A glutamate on a helix of the target, a PspA/IM30 family protein from Parabacteroides distasonis, is the most distinctive residue of this binding site. The starting nanobody hydrogen-bonds to it through serines and flanks it with aliphatic side chains. All binding described here, structures and outcomes alike, comes from computational prediction and has not been measured.

Target sequence: MKKILSILRGKKQTERLSELRSQEIMRALDSALNNVEEQKVLADIRYHEEINNLGDDGVNYKSKINQLIEYKETIINADNTIQAINEIKKDLDSEVEDINP

Starting nanobody: QVQLVETGGGLVQAGGSLRLSCAASGNISGIIIMGWFRQAPGKQRELVAAILSSGSEYYADSVKGRFTISRDNTKGSVYLQMNSLKPEDTAVYYCAAYQRIRGGGFKSYWGRGTQVTVSS

Backbone model:
């Protein structure tokens, strides 16, 4: 009886450690997602600000266009990263739910 | 819905200081950026300063070193300390917040604005 209870306790602790590891990974992914979303929103704000400034007389259009391209590239890369993070989270949630009926 | 209320604008002499306050209320969870825009007569609205949920700060080049943004996380309030004010800082200052929405994307909220006038 005591030996069986010891084995069951060991298995339960291992499952808890696996759950803690998954929670840690999910928190790290959520932190990365938040950081990418912050940078995306800031780049989008600045992109639209620069669009409005294209109408100013005497503006160096080549420099402004280069800046717009950099902001747009930042937004596109952020969207790709957000999609990748969300796909990883979805795969991890599916594995956790399948294990814990 | 988020409601933003600005206070602290007014008339000040060049070289002076003002502190703007923005109180946020309503469902403020998920706000990722809060900041200040300004618009002078006949000009487009421009981003002045922003504070990100991470605590990172952004400043326009024209105000760097003179303006400081800060946030009281417990009250959801955002402040803009404006020092060494110049006549070109004269504008209506708007508080803005960007909130994450369900299904992705963001929604922006804007205050009514507060006038800042800097005389020489």
């Amino acid at each position: 009886m005591k030996k069986i209870l010891s084995i069951l306790r060991g298995k339960k602790q291992t499952e808890r450690l696996s759950e803690l590891r998954s929670q840690e990974i999910m928190r790290a992914l959520d932190s990365a997602l938040n950081n990418v979303e912050e940078q995306k929103v800031l780049a989008d704000i600045r992109y639209h600000e620069e669009i409005n400034n294209l109408g100013d007389d005497g503006v160096n259009y080549k420099s402004k266009i280069n800046q717009l391209i950099e902001y747009k590239e930042t937004i596109i890369n952020a969207d790709n990263t957000i999609q990748a993070i969300n796909e990883i989270k979805k795969d991890l949630d599916s594995e956790v739910e399948d294990i814990n009926p | 819905q988020v409601q933003l209320v600005e206070t602290g604008g007014g008339l000040v002499q060049a070289g002076g200081s003002l502190r703007l306050s923005c109180a946020a209320s309503g469902n403020i969870s998920g706000i990722i950026i809060m900041g200040w825009f300004r618009q002078a007569p006949g000009k487009q609205r421009e981003l002045v300063a922003a504070i990100l949920s991470s605590g990172s700060e952004y400043y326009a080049d024209s105000v760097k070193g003179r303006f400081t943004i800060s946030r009281d996380n417990t009250k959801g309030s955002v402040y803009l300390q404006m020092n060494s004010l110049k006549p070109e800082d004269t504008a209506v200052y708007y508080c803005a917040a960007y909130q994450r929405i369900r299904g992705g994307g963001f929604k922006s909220y804007w205050g009514r604005g507060t006038q800042v006038t800097v005389s020489s």

Residues are numbered sequentially along each chain, not by an antibody scheme. The glutamate is target E38, held by binder S53 and S54 and flanked by binder I32 and L52. Beside it, target E37 pairs with binder R100, and further along the helix target V41, L42 and I45 form a hydrophobic strip. Each variant makes one swap in the reference, the best binder so far.

L52D, in CDR2, scores far below the reference. The leucine lies against target E38, whereas the aspartate variant has no reliably modelled binding mode. A likely cause is that the swap removes a nonpolar contact and brings a negative charge close to the glutamate.

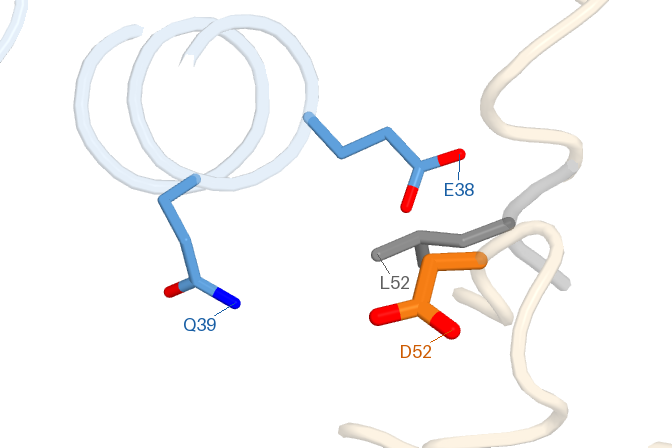
L52D beside target E38 and Q39, with the old side chain in gray, the new one in orange and target residues in blue. Only one of the repeated predictions is pictured each time, with dashes for its possible hydrogen bonds; the text counts only contacts that most of the models share.

With I33R, in CDR1, predicted affinity decreases sharply. The isoleucine covers target V41 and L42, and with arginine the nanobody cannot be placed with confidence. These hydrophobic side chains probably offer nothing to repay the cost of stripping water from a charged group.

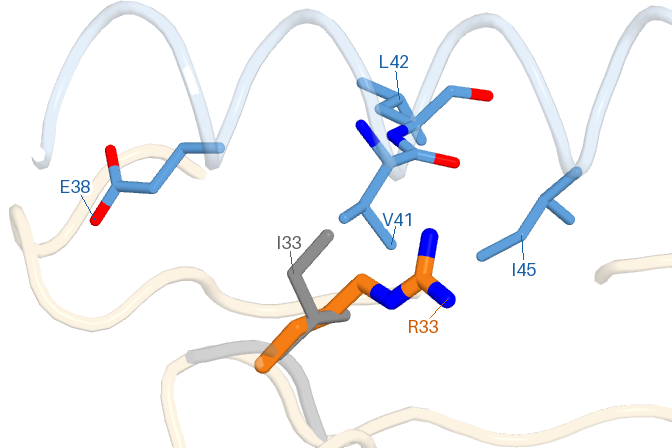
I33R laid onto the earlier design's pose, with target E38, V41, L42 and I45.

The L52R variant scores far below the reference. Leucine's contact with target E38 gives way to an uncertain complex. Arginine might seem a natural partner for glutamate, but the failure of both charges suggests that this position needs nonpolar packing.

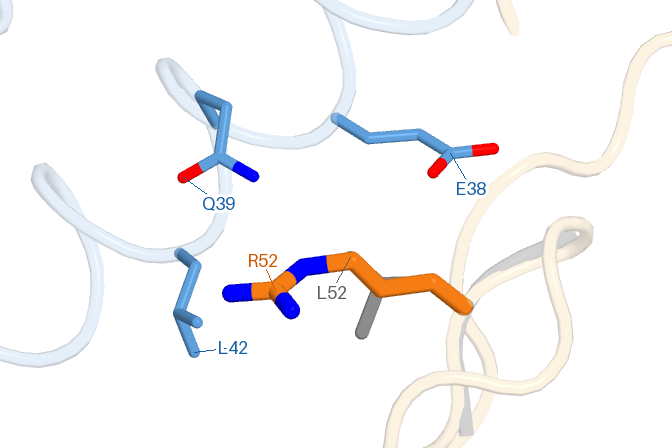
L52R with target E38, Q39 and L42.

R100Y, in CDR3, brings a large decrease in predicted affinity. The arginine rests against target E37, forms a salt bridge with it and hydrogen-bonds to target N34. The tyrosine variant finds no dependable placement, plausibly because a neutral ring cannot replace the charge pair.

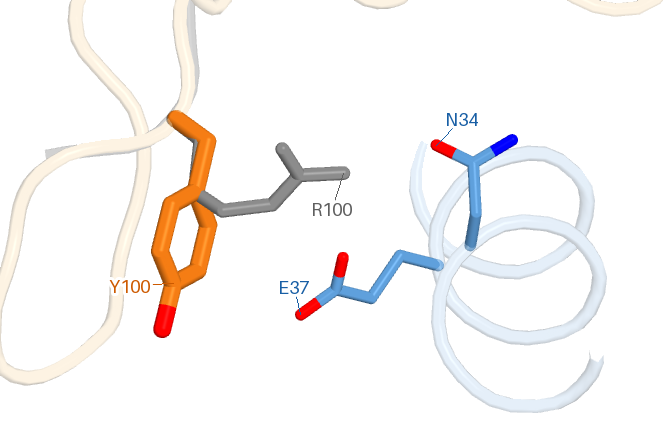
R100Y overlaid on the earlier design's pose, with target N34 and E37.

For S54R, in CDR2, predicted affinity decreases steeply. The serine hydrogen-bonds to target E38 through both side chain and backbone, while the variant's binding geometry is unresolved. A small hydroxyl can reach a carboxylate right beside the loop, and arginine is probably too long to do the same.

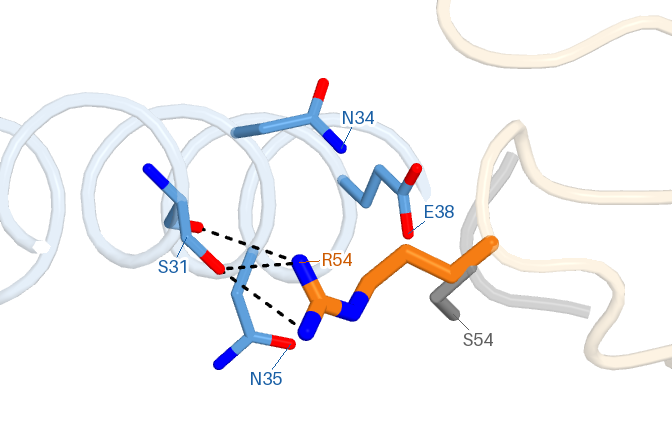
S54R with target S31, N34, N35 and E38.

Y58L, also in CDR2, scores far below the reference. The tyrosine lies across target L42 and R46 and hydrogen-bonds to the latter. Leucine yields no trustworthy complex, perhaps because it is shorter and lacks a polar tip for the edge of the hydrophobic strip.

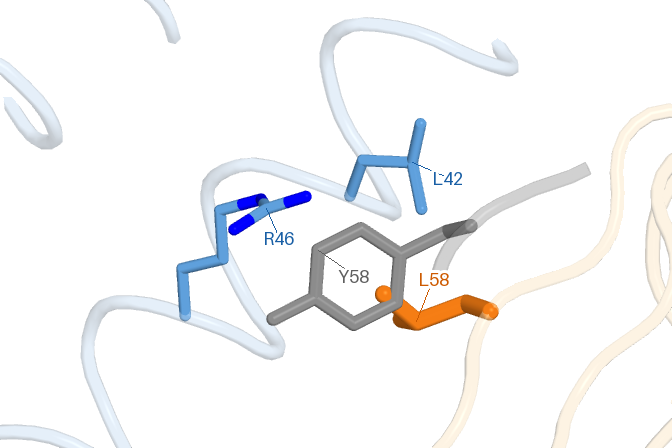
Y58L with target L42 and R46.

G105T, in CDR3, scores above the reference and is carried forward. Neither glycine nor threonine keeps a steady contact with the target, so the contacts do not explain the gain. Threonine allows fewer backbone conformations and may stiffen the loop, though that is conjecture.

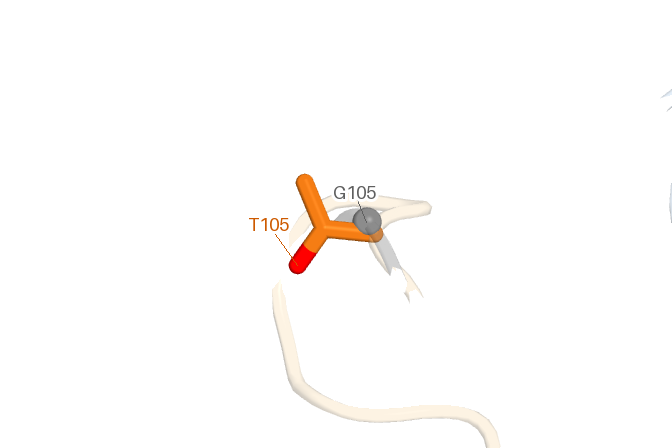
G105T, with no target residue near enough to draw.

With L52N, predicted affinity decreases greatly. Where leucine sits against target E38, asparagine leaves the nanobody without a convincing orientation. Asparagine is neutral and close to leucine in size, which suggests that polarity is harmful here even without a charge.

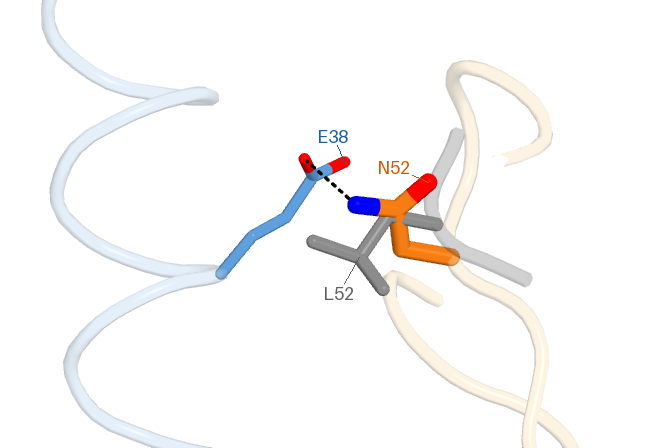
L52N beside target E38.

G103P, in CDR3, increases predicted affinity, making G103P/G105T the reference. The glycine has no lasting contact, but the proline touches target L33 and N86. The backbone of neighbouring binder G104 also gains hydrogen bonds to target E37 and K40. Proline's ring restricts the backbone, so it may hold the loop in a shape that offers these bonds while adding packing surface of its own.

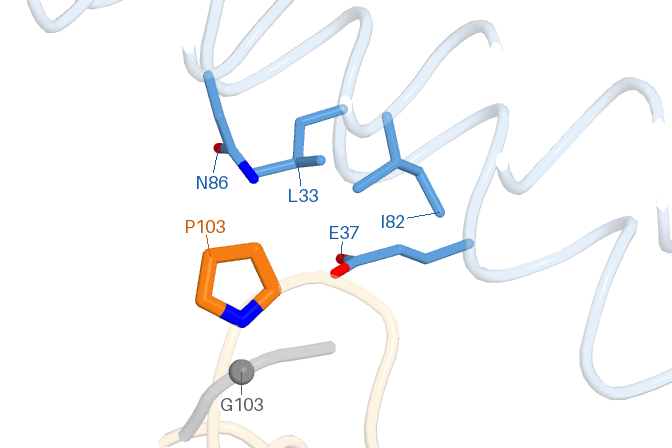
G103P with target L33, E37, I82 and N86.

L52F scores about level with the reference and is not kept. Phenylalanine preserves the contact with target E38 and extends to target L42. The position evidently has room for a larger hydrophobic group, although the added contact brings no clear benefit.

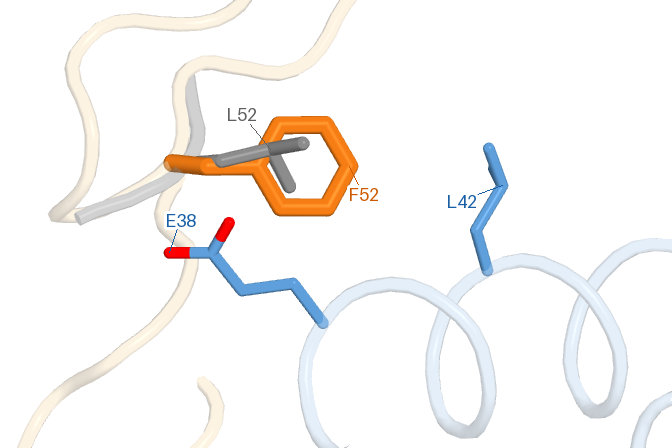
L52F with target E38 and L42.

I33R, now on the G103P/G105T background, scores far below the reference. Here the isoleucine contacts target V41, and arginine again leaves the complex poorly defined. The improved CDR3 apparently cannot compensate for a charge facing the hydrophobic strip.

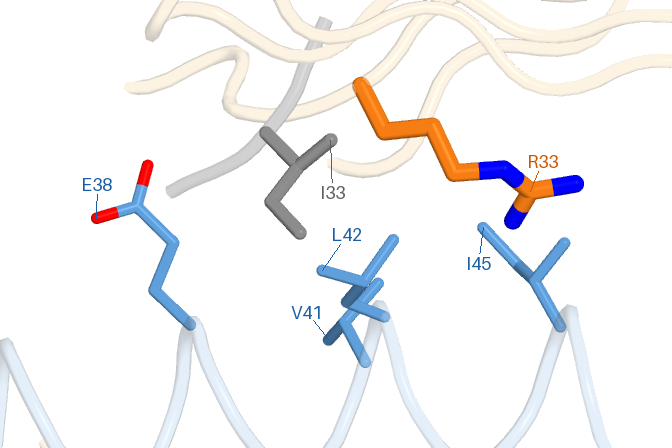
I33R with target E38, V41, L42 and I45.

With I33L, predicted affinity increases, and the reference becomes I33L/G103P/G105T. Leucine retains isoleucine's contact with target V41 and also reaches target I45. The two side chains are isomers, so the gain probably comes from shape: moving the branch away from the backbone seems to suit the strip better.

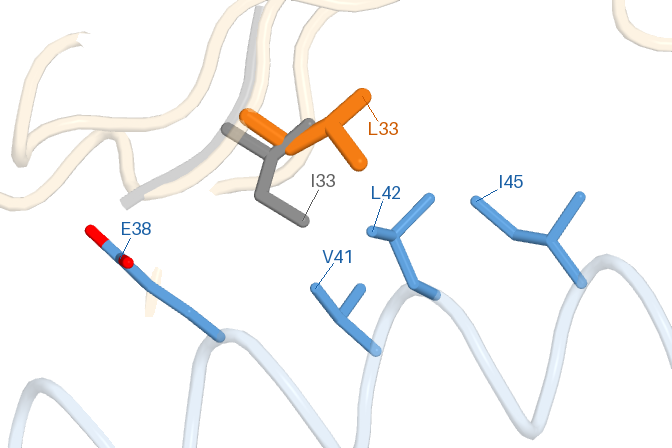
I33L with target E38, V41, L42 and I45.

On this new background, L52F leaves predicted affinity essentially unchanged, so the leucine stays. The ring adds target V41 and L42 to the existing contact with E38, but binder L33 loses touch with target I45. The gain and loss may offset each other, as if the two binder side chains compete for space.

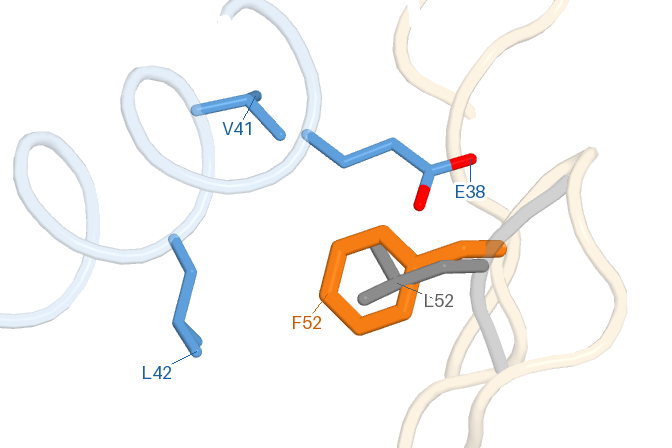
L52F with target E38, V41 and L42.

Y98L, in CDR3, scores far below the reference. The tyrosine covers target V41 and I45, and no reliable arrangement emerges with leucine. Hydrophobic character alone seems insufficient, and the reach and broad face of the ring may be what this spot requires.

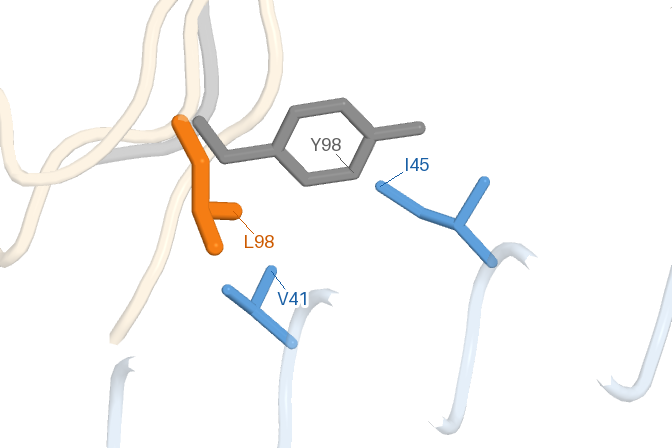
Y98L superimposed on the earlier design's pose, with target V41 and I45.

Y58R scores about the same as the reference and is not adopted. Arginine maintains the contact with target L42 but gives up tyrosine's packing and hydrogen bond with target R46, which therefore appear dispensable here. Tyrosine and arginine share a length and a polar end that leucine lacks, which could explain the pattern. Leucine was tried on the starting design, however, so the comparison is imperfect.

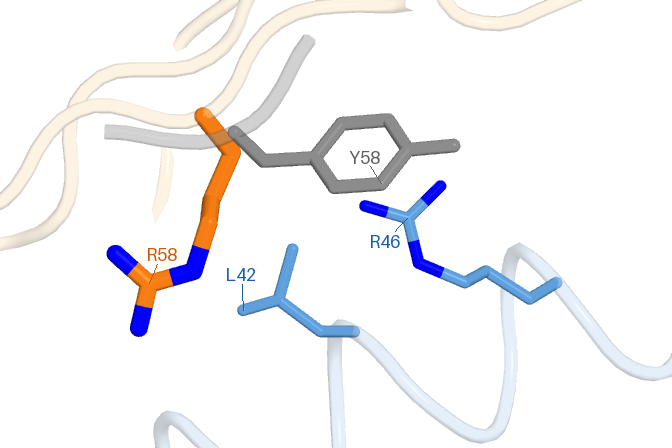
Y58R with target L42 and R46.

With L52I, predicted affinity decreases and the reference stands. Both isomers contact target E38, and binder F106 gains a contact with target K40. However, binder S53 loses its hydrogen bond to target N34 and its backbone hydrogen bond to target E38. Branching next to the backbone may shift CDR2 enough to disturb the neighbouring serine.

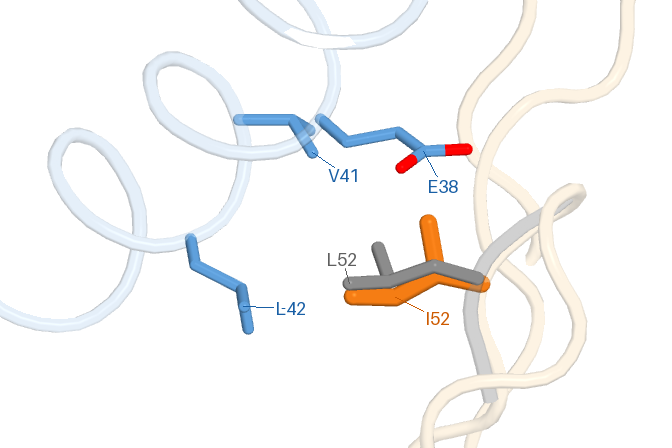
L52I with target E38, V41 and L42.

The best design overall is I33L/G103P/G105T, which scores far above the starting nanobody and has a confidently predicted interface.

Final sequence: QVQLVETGGGLVQAGGSLRLSCAASGNISGIILMGWFRQAPGKQRELVAAILSSGSEYYADSVKGRFTISRDNTKGSVYLQMNSLKPEDTAVYYCAAYQRIRPGTFKSYWGRGTQVTVSS

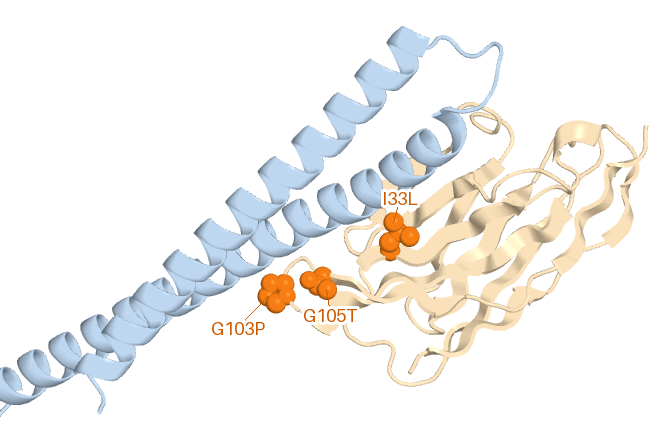
The whole final complex, with the target in pale blue, the binder in pale orange and side chains that differ from the start as orange spheres.

The predictions favor a binder that combines precise polar contacts at the target's glutamates with nonpolar cover over its hydrophobic strip. Around target E38, that means the small hydrogen-bonding side chains of binder S53 and S54, alongside leucine or phenylalanine at position 52. Target E37 is served by the positive charge of binder R100 and the backbone of G104, with proline at 103 and threonine at 105 preferred to glycine. Over target V41 and I45, the favored binder residues are leucine at 33 and tyrosine at 98, supported by F37, L47 and F106, which were not varied. Binder position 58 accepts a long side chain with a polar end, tyrosine or arginine, against target L42.

On the binder, the predictions disfavor charged or polar residues at 52, arginine at 33 or 54, tyrosine in place of R100, and leucine in place of Y58 or Y98. Even isomers deserve care, since leucine is predicted to do better than isoleucine at both 33 and 52.